A phenylalanine at the very start of the head decoration protein from Actinomadura lies among the helices of a 91-residue minibinder. It marks one end of a site that continues across a helical surface to a strand, which pairs with the binder's first strand.

Target sequence: MFTPATRDAVMDGTSIAALCTHASLHTADPGGTGASEVAGGSYARVAVTWAASSGGTKTLTAAVTLQIPAGTTFTHFGLWSAVSGGTFRGGELLSALQSYPTGGTFDLSISIPST

Starting binder: QHRKETVRLYFDLEDISDFFKENFERQFEEESPKDVINKFADNVRNMLKKIDDPDDKREVKEWVKDIKDDLVEDIPDYEDEFDDAFKDAMQ

Backbone model:
């Protein structure tokens, strides 16, 4: 298996940070195209930046805050090339379905451990 | 209402390879193909410089070569650009 330093070199050398510049939330599985994105109200994708990979893990420099409209549920996050439109880069389940009957904020941090 | 979550996406080498290949040609919409290909080769050179373990370096070279060969197969019109960009990149 690769050493952590080798994994860091690979994670920093394969364009994750350049390709994944914005985060989103989704009401259902986004599939391969970023379907079911949250919409309406104050919701918008938020810009993200990535730290240099450390210990084999690529992580956001800081958690980001997404605004959640009233009456919104979501189950997944996603990563994109742009604040609007753009190309869907991938997504994953959150730990549980999130429900915001009166709206609010959701702080998201993302880590990509290499295995 | 205010909630917080840290999410983890576990990538193995195949996931990283697939991610990179799936997004490679889409970059041509925003940058010249030659620049994208040269940037890939430069990233490989920098990656290999950072790898001290000689067994790891050998395995990463093989892994990157497979990615490059798959990309050339997918976009064969750019084979000359790949050849030029990758001169000495995997020494």
């Amino acid at each position: 298996m690769f050493t952590p330093a080798t994994r860091d070199a690979v994670m920093d050398g394969t364009s994750i940070a350049a390709l994944c510049t914005h985060a989103s939330l989704h009401t259902a599985d986004p599939g391969g195209t970023g379907a079911s994105e949250v919409a309406g109200g104050s919701y918008a994708r938020v810009a993200v930046t990535w730290a240099a990979s450390s210990g084999g893990t690529k992580t956001l420099t800081a958690a980001v805050t997404l605004q959640i409209p009233a009456g919104t549920t979501f189950t997944h996050f996603g990563l994109w090339s742009a604040v609007s439109g753009g190309t869907f880069r991938g997504g994953e389940l959150l730990s549980a379905l999130q429900s915001y009957p009166t709206g609010g904020t959701f702080d998201l941090s993302i880590s990509i451990p290499s295995t | 209402q205010h909630r917080k979550e840290t999410v983890r996406l576990y990538f193995d080498l195949e996931d990283i390879s697939d991610f990179f290949k799936e997004n490679f040609e889409r970059q041509f919409e925003e940058e010249s193909p030659k620049d994208v290909i040269n940037k890939f080769a430069d990233n490989v050179r920098n990656m290999l410089k950072k790898i001290d373990d000689p067994d790891d370096k050998r395995e990463v070279k093989e892994w990157v070569k497979d990615i490059k060969d798959d990309l050339v197969e997918d976009i064969p019109d750019y084979e000359d650009e790949f050849d030029d960009a990758f001169k000495d990149a995997m020494q």

All structures and binding effects here are computed, and none is measured. Each design makes one mutation in the binder and is compared with the parent, the best design up to that point.

Problem: What does Ile51Gln do to predicted binding?

Solution: It impairs predicted binding severely. In a binder loop, Ile51 rests against target Thr6 and Ala9. Glutamine hydrogen-bonds to Thr6 but leaves Ala9, which suggests that a polar bond is a poor substitute for nonpolar contact here. Elsewhere, binder Leu9 gains contacts and binder Phe11 loses its backbone hydrogen bonds.

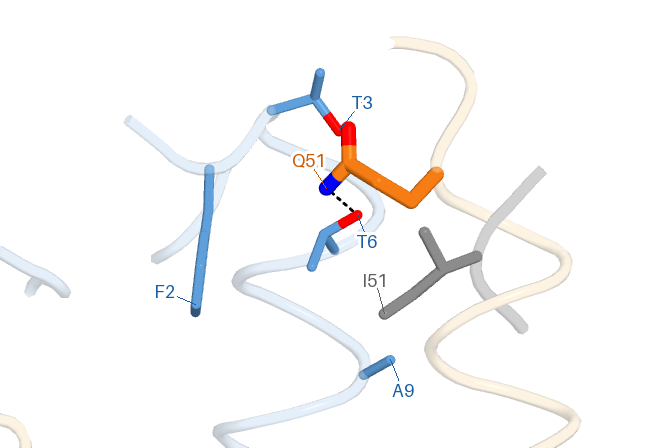
Ile51Gln beside target Thr6 and Ala9, with the old side chain gray, the new one orange and target residues blue. Dashes in these pictures mark polar contacts in a single prediction; the text goes by what most predictions agree on, which may be fewer bonds.

Problem: Could you say whether Asp56His is a favourable change for binding?

Solution: It is predicted to be neutral, so the parent stays. In the binder's third helix, aspartate hydrogen-bonds to target Thr3 and Thr6. Histidine keeps the Thr6 bond and contact with target Phe2, and its new bond to the backbone of target Met1 may offset those lost to Thr3.

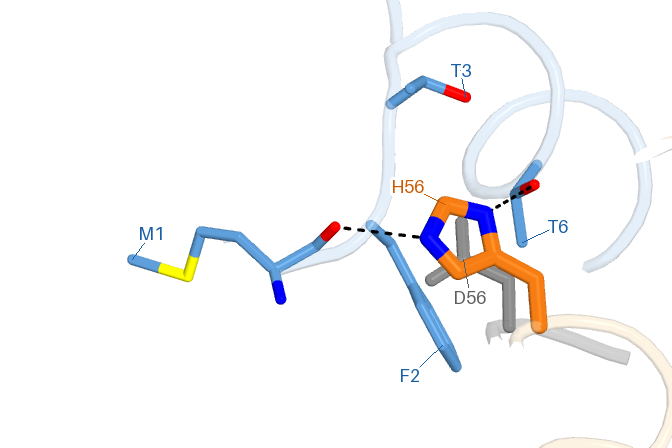
Asp56His with target Met1, Phe2, Thr3 and Thr6.

Problem: Is predicted binding impaired by Val7Trp?

Solution: Yes, the predicted loss is large. Valine in the binder's strand sits against target Phe77 and Leu108 while its backbone pairs with Ser109 and Ser111. Tryptophan loses that pairing and only grazes target Phe77, Glu92 and Leu93. Its double ring is probably too bulky to let the strands meet here.

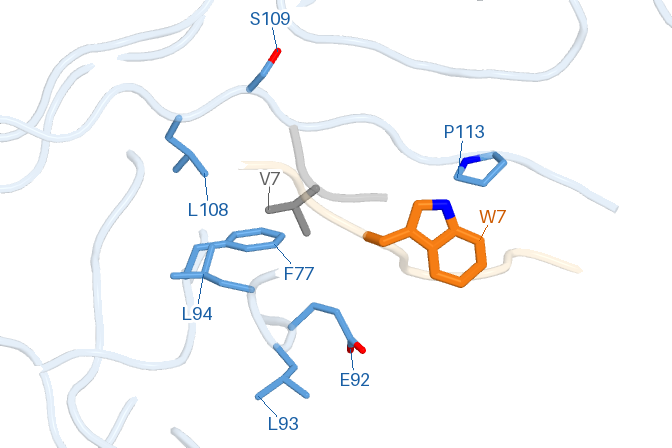
Val7Trp among target Phe77, Glu92, Leu93 and Leu108.

Problem: How does Glu5Asn affect binding?

Solution: It weakens predicted binding. Asparagine preserves the strand pairing and a hydrogen bond to target Ser95, but loses glutamate's packing against that serine and the bond to its backbone. The shorter side chain may lack the reach. Binder Phe11 also loses a bond to target Thr115.

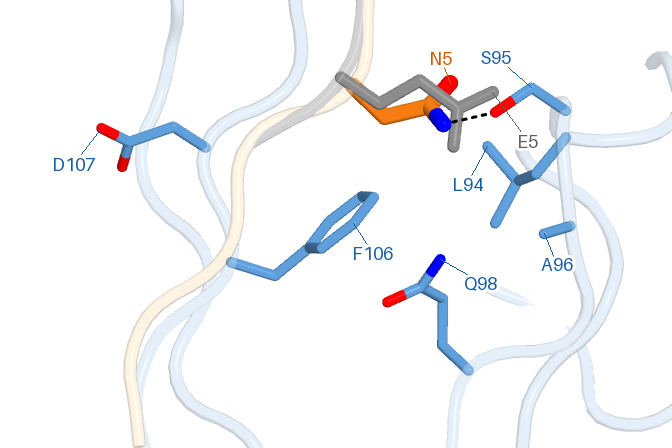
Glu5Asn near target Leu94, Ser95 and Phe106.

Problem: Is Tyr10Phe a favourable change?

Solution: No, it is predicted to be unfavourable. Either ring in this binder loop lies against target Pro113 and Thr115, so the direct contacts do not explain the result. Removing the hydroxyl may act indirectly, since the backbone of binder Phe11 loses a hydrogen bond to target Thr115.

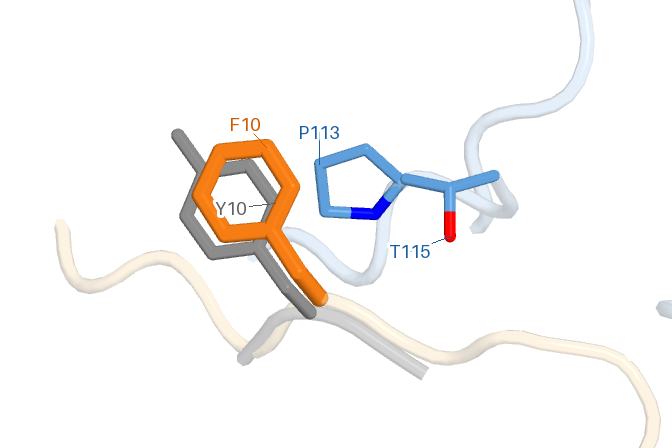
Tyr10Phe beside target Pro113 and Thr115.

Problem: Does Phe20Leu impair binding?

Solution: Not at all; predicted binding improves, and this design becomes the parent. Phenylalanine in the binder's first helix touches target Thr14 and Ser15, whereas leucine touches only Thr14. The smaller side chain may let the helix settle more comfortably. Binder Leu9 gains target Leu79, Gly90 and Gly91, and binder Phe11 loses its backbone bonds, but the same shifts accompany Ile51Gln and cannot alone explain the gain.

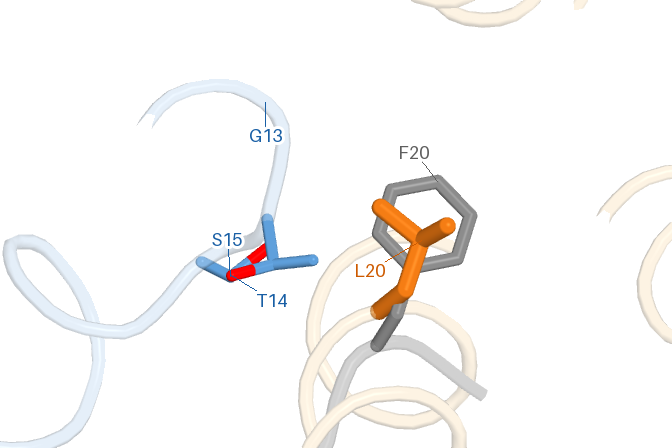
Phe20Leu near target Gly13, Thr14 and Ser15, with the old binder superimposed on the new pose.

Problem: What does Arg8Phe do to binding?

Solution: It leaves predicted binding about the same. Arginine in the binder's strand contacts target Pro113. Phenylalanine keeps that contact and adds target Ser111, apparently to little benefit, and is not carried forward.

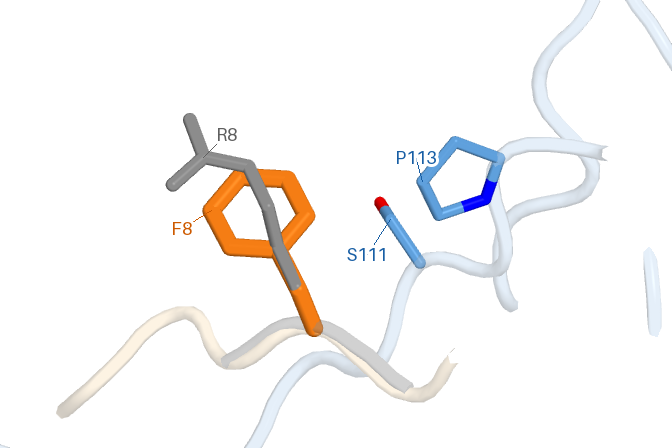
Arg8Phe with target Ser111 and Pro113.

Problem: Would you call Arg8Ala favourable for binding?

Solution: It is predicted to be neither favourable nor harmful. Even alanine's methyl group reaches target Pro113, suggesting that arginine's length and charge contribute little. The parent is unchanged.

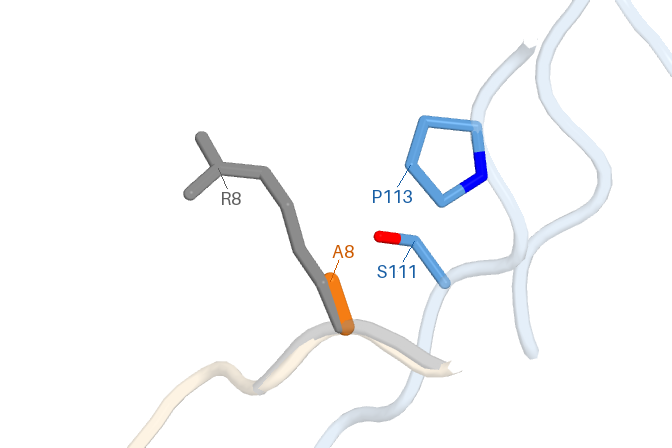
Arg8Ala with target Ser111 and Pro113.

Problem: Is binding impaired by His2Gln?

Solution: No, predicted binding is preserved, and the parent stands. Histidine near the start of the binder's strand hydrogen-bonds to target Thr105 and Asp107, which glutamine merely brushes. These bonds seem dispensable, perhaps because water can replace them.

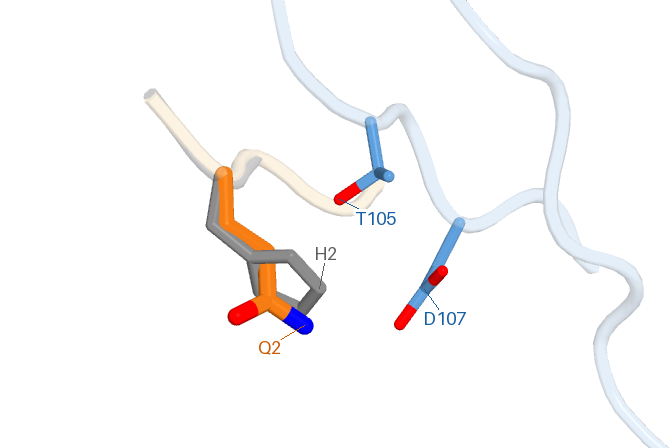
His2Gln beside target Thr105 and Asp107.

Problem: What effect does Arg8Gln have?

Solution: Predicted binding is essentially unchanged, so arginine stays. Glutamine still meets target Pro113, although binder Tyr10 loses that contact and binder Arg3 loses its bond to target Gln98. Position 8 appears to accept aromatic, small and polar side chains alike.

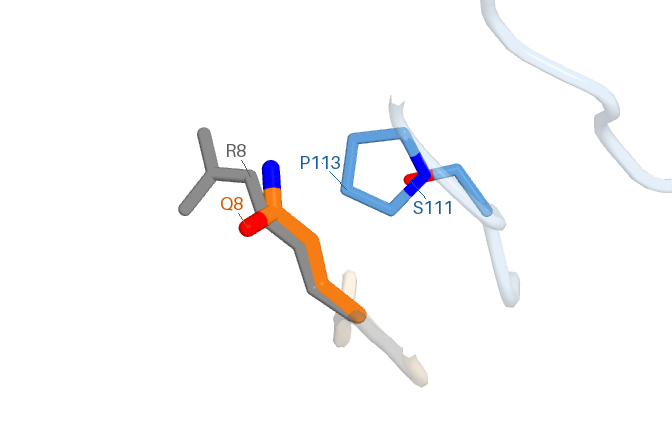
Arg8Gln with target Ser111 and Pro113.

Problem: Could you say whether Arg3Glu favours binding?

Solution: The prediction is neutral, and the mutation is not kept. Glutamate gives up arginine's hydrogen bond to target Gln98 but still lies against target Tyr100 and Phe106, with the strand pairing intact. Tolerance of a reversed charge suggests that backbone and packing matter more here.

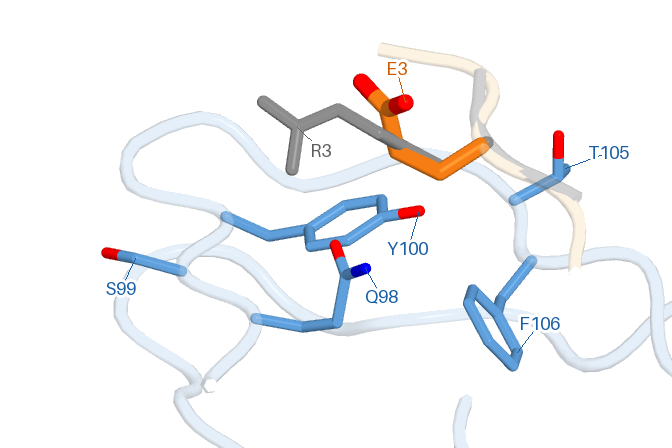
Arg3Glu among target Gln98, Tyr100 and Phe106.

Problem: Does Arg3Lys impair binding?

Solution: No, predicted binding holds level, and the parent remains. Lysine retains the positive charge, the strand pairing and the bond to target Gln98. A backbone hydrogen bond to target Tyr100 disappears at no evident cost.

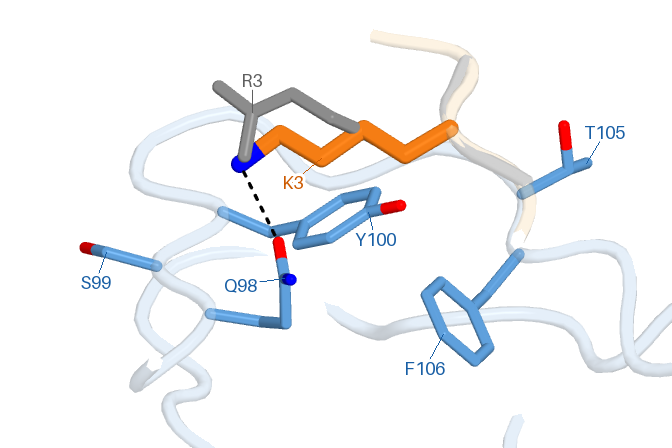
Arg3Lys among target Gln98, Tyr100 and Phe106.

Problem: What does Met47Arg do to binding?

Solution: It greatly impairs predicted binding. Methionine in the binder's second helix covers target Ala9, Val10 and Gly13. The arginine design cannot be placed reliably on the target, so its contacts are unknown. A plausible cause is the cost of burying a charge against this nonpolar patch.

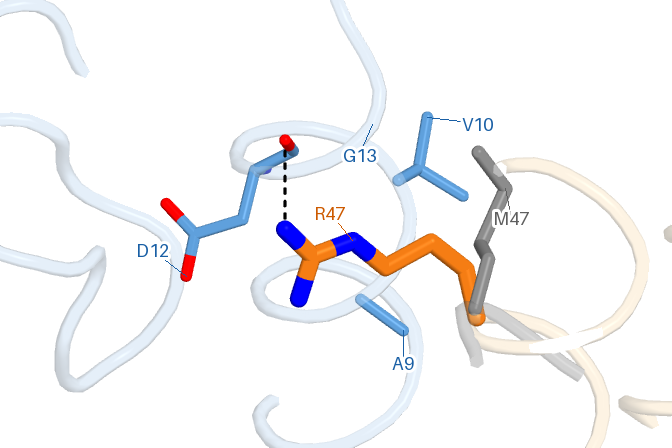
Met47Arg near target Ala9, Val10, Asp12 and Gly13.

Problem: Is Leu13Phe a favourable change?

Solution: It is predicted to be neutral and is not adopted. Both side chains reach target Phe2 from the binder's first helix, so either hydrophobic shape seems adequate. Extra contacts made by binder Phe11 and Trp63 bring no clear advantage.

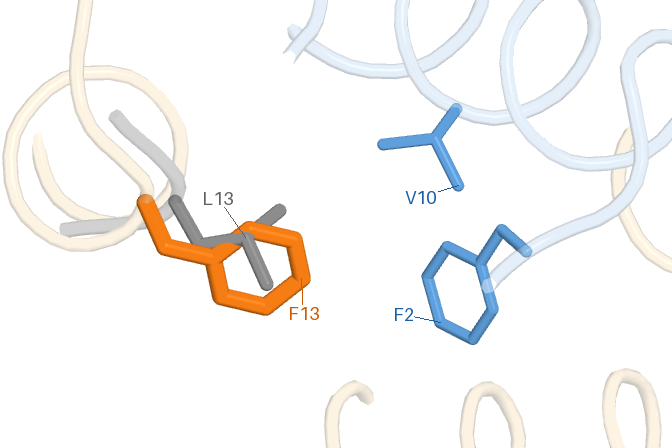
Leu13Phe with target Phe2 and Val10.

Problem: Is binding impaired by Phe19Tyr?

Solution: Yes, predicted binding is weaker. From the binder's first helix, both rings contact target Ile16, Leu19, Cys20 and Arg89, so the contacts alone give no explanation. The added hydroxyl may shed water on this largely nonpolar surface without finding a hydrogen-bond partner.

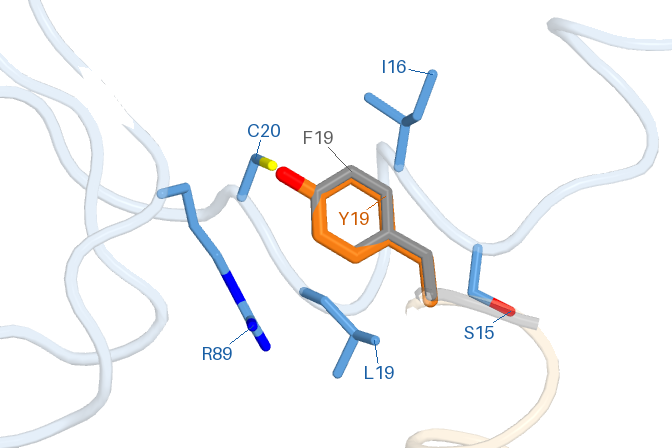
Phe19Tyr among target Ile16, Leu19, Cys20 and Arg89.

Problem: How does Asn43Val affect binding?

Solution: It lowers predicted binding. In the parent's second helix, asparagine hydrogen-bonds to the backbone of target Gly13. Valine still touches the glycine but has no polar side-chain group, and the missing bond is a likely cause.

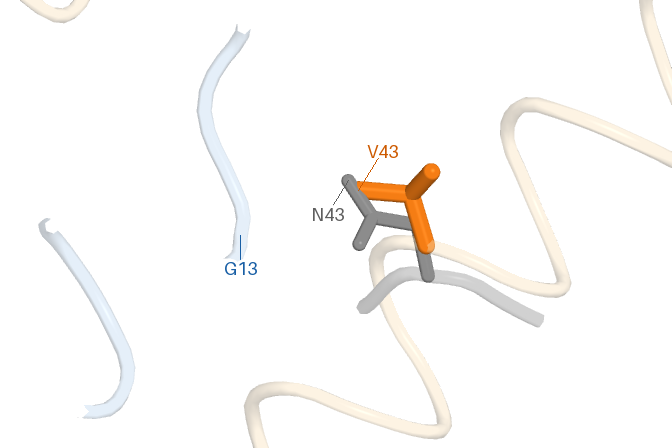
Asn43Val beside target Gly13.

Problem: Would you call Phe19Leu favourable?

Solution: It is expected neither to help nor to harm, so phenylalanine stays. Leucine loses target Cys20 but keeps target Ile16, Leu19 and Arg89. Together with the tyrosine design, this suggests that nonpolar character matters more here than an aromatic ring.

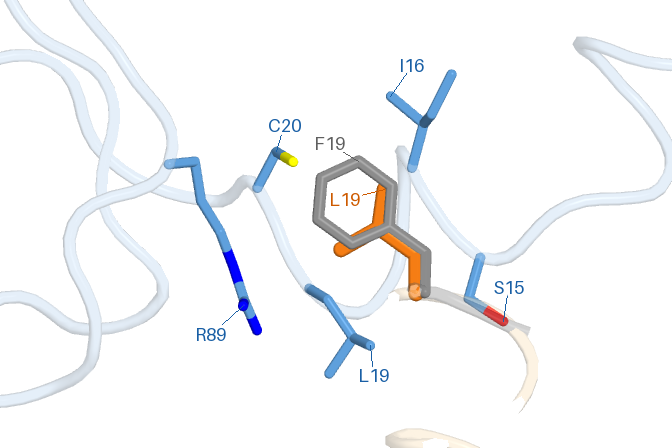
Phe19Leu among target Ile16, Leu19, Cys20 and Arg89.

Problem: Does Ile16Gln impair binding?

Solution: No, it enhances predicted binding, and this design becomes the parent. Isoleucine in the binder's first helix touches target Val10, Met11 and Thr14. Glutamine keeps only Thr14 but hydrogen-bonds to it, plausibly satisfying a polar group that isoleucine could only cover. Other shifts may contribute: binder Phe11 gains target Ile16 and Arg89, and binder Trp63 gains target Thr14, while binder Leu9 loses target Phe77.

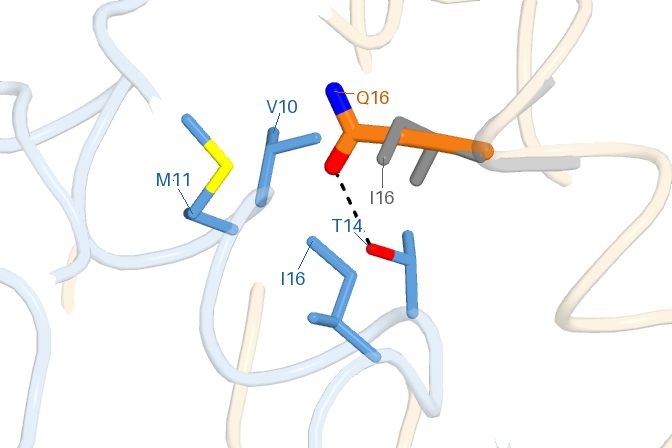
Ile16Gln near target Val10, Met11 and Thr14.

Problem: What does Ile51Met do to binding?

Solution: It leaves predicted binding much as it is and is not retained. Like isoleucine, methionine contacts both target Thr6 and Ala9, although binder Leu13 loses target Phe2 and binder Met47 loses target Val10. The contrast with glutamine, tried on an earlier parent, supports a preference for a nonpolar side chain.

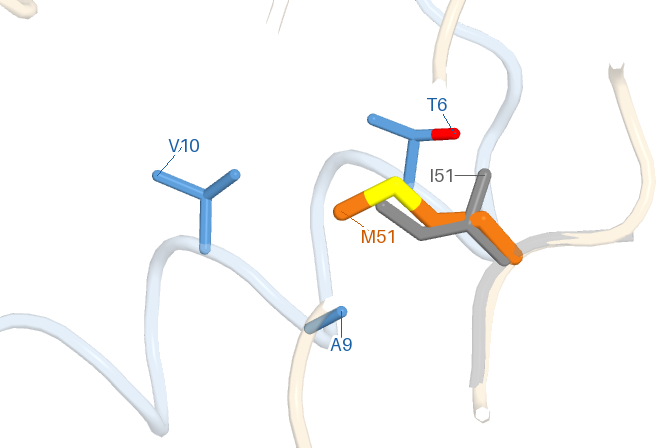
Ile51Met beside target Thr6, Ala9 and Val10.

The best design overall carries Phe20Leu and Ile16Gln. It is predicted to bind better than the starting binder, and its interface is modelled with confidence.

Final binder: QHRKETVRLYFDLEDQSDFLKENFERQFEEESPKDVINKFADNVRNMLKKIDDPDDKREVKEWVKDIKDDLVEDIPDYEDEFDDAFKDAMQ

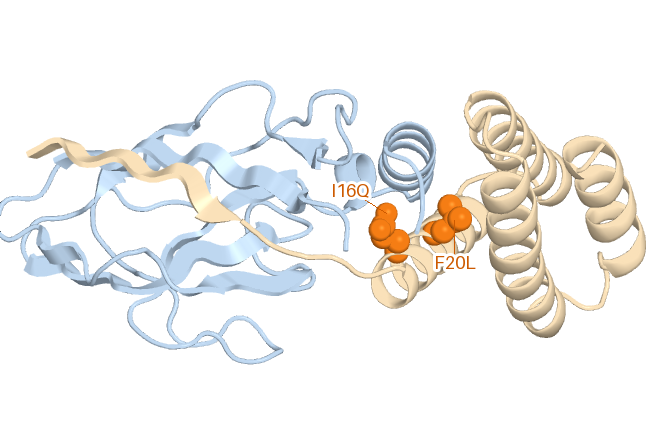
The whole final complex, with the target pale blue, the binder pale orange and the side chains from Ile16Gln and Phe20Leu as orange spheres.

The predictions favour a binder that holds two surfaces. Along the strand, its backbone pairs with target Thr105, Asp107, Ser109 and Ser111, supported by a compact valine at binder position 7, a glutamate at 5 that reaches target Ser95, and tyrosine at 10 in the following loop. Binder positions 2, 3 and 8 tolerate every replacement tried, as do 13 and 56 near target Phe2.

Against the target's helical surface, the predictions favour nonpolar side chains at binder positions 19, 47 and 51, and leucine over phenylalanine at 20. Amides suit 16 and 43, where they hydrogen-bond to target Thr14 and the backbone of target Gly13, respectively. On the same computed evidence, the changes to avoid in the binder are great bulk at 7, a positive charge at 47 and a polar amide at 51, followed by a shorter side chain at 5, adding a hydroxyl at 19, removing the one at 10, and giving up the hydrogen bond at 43.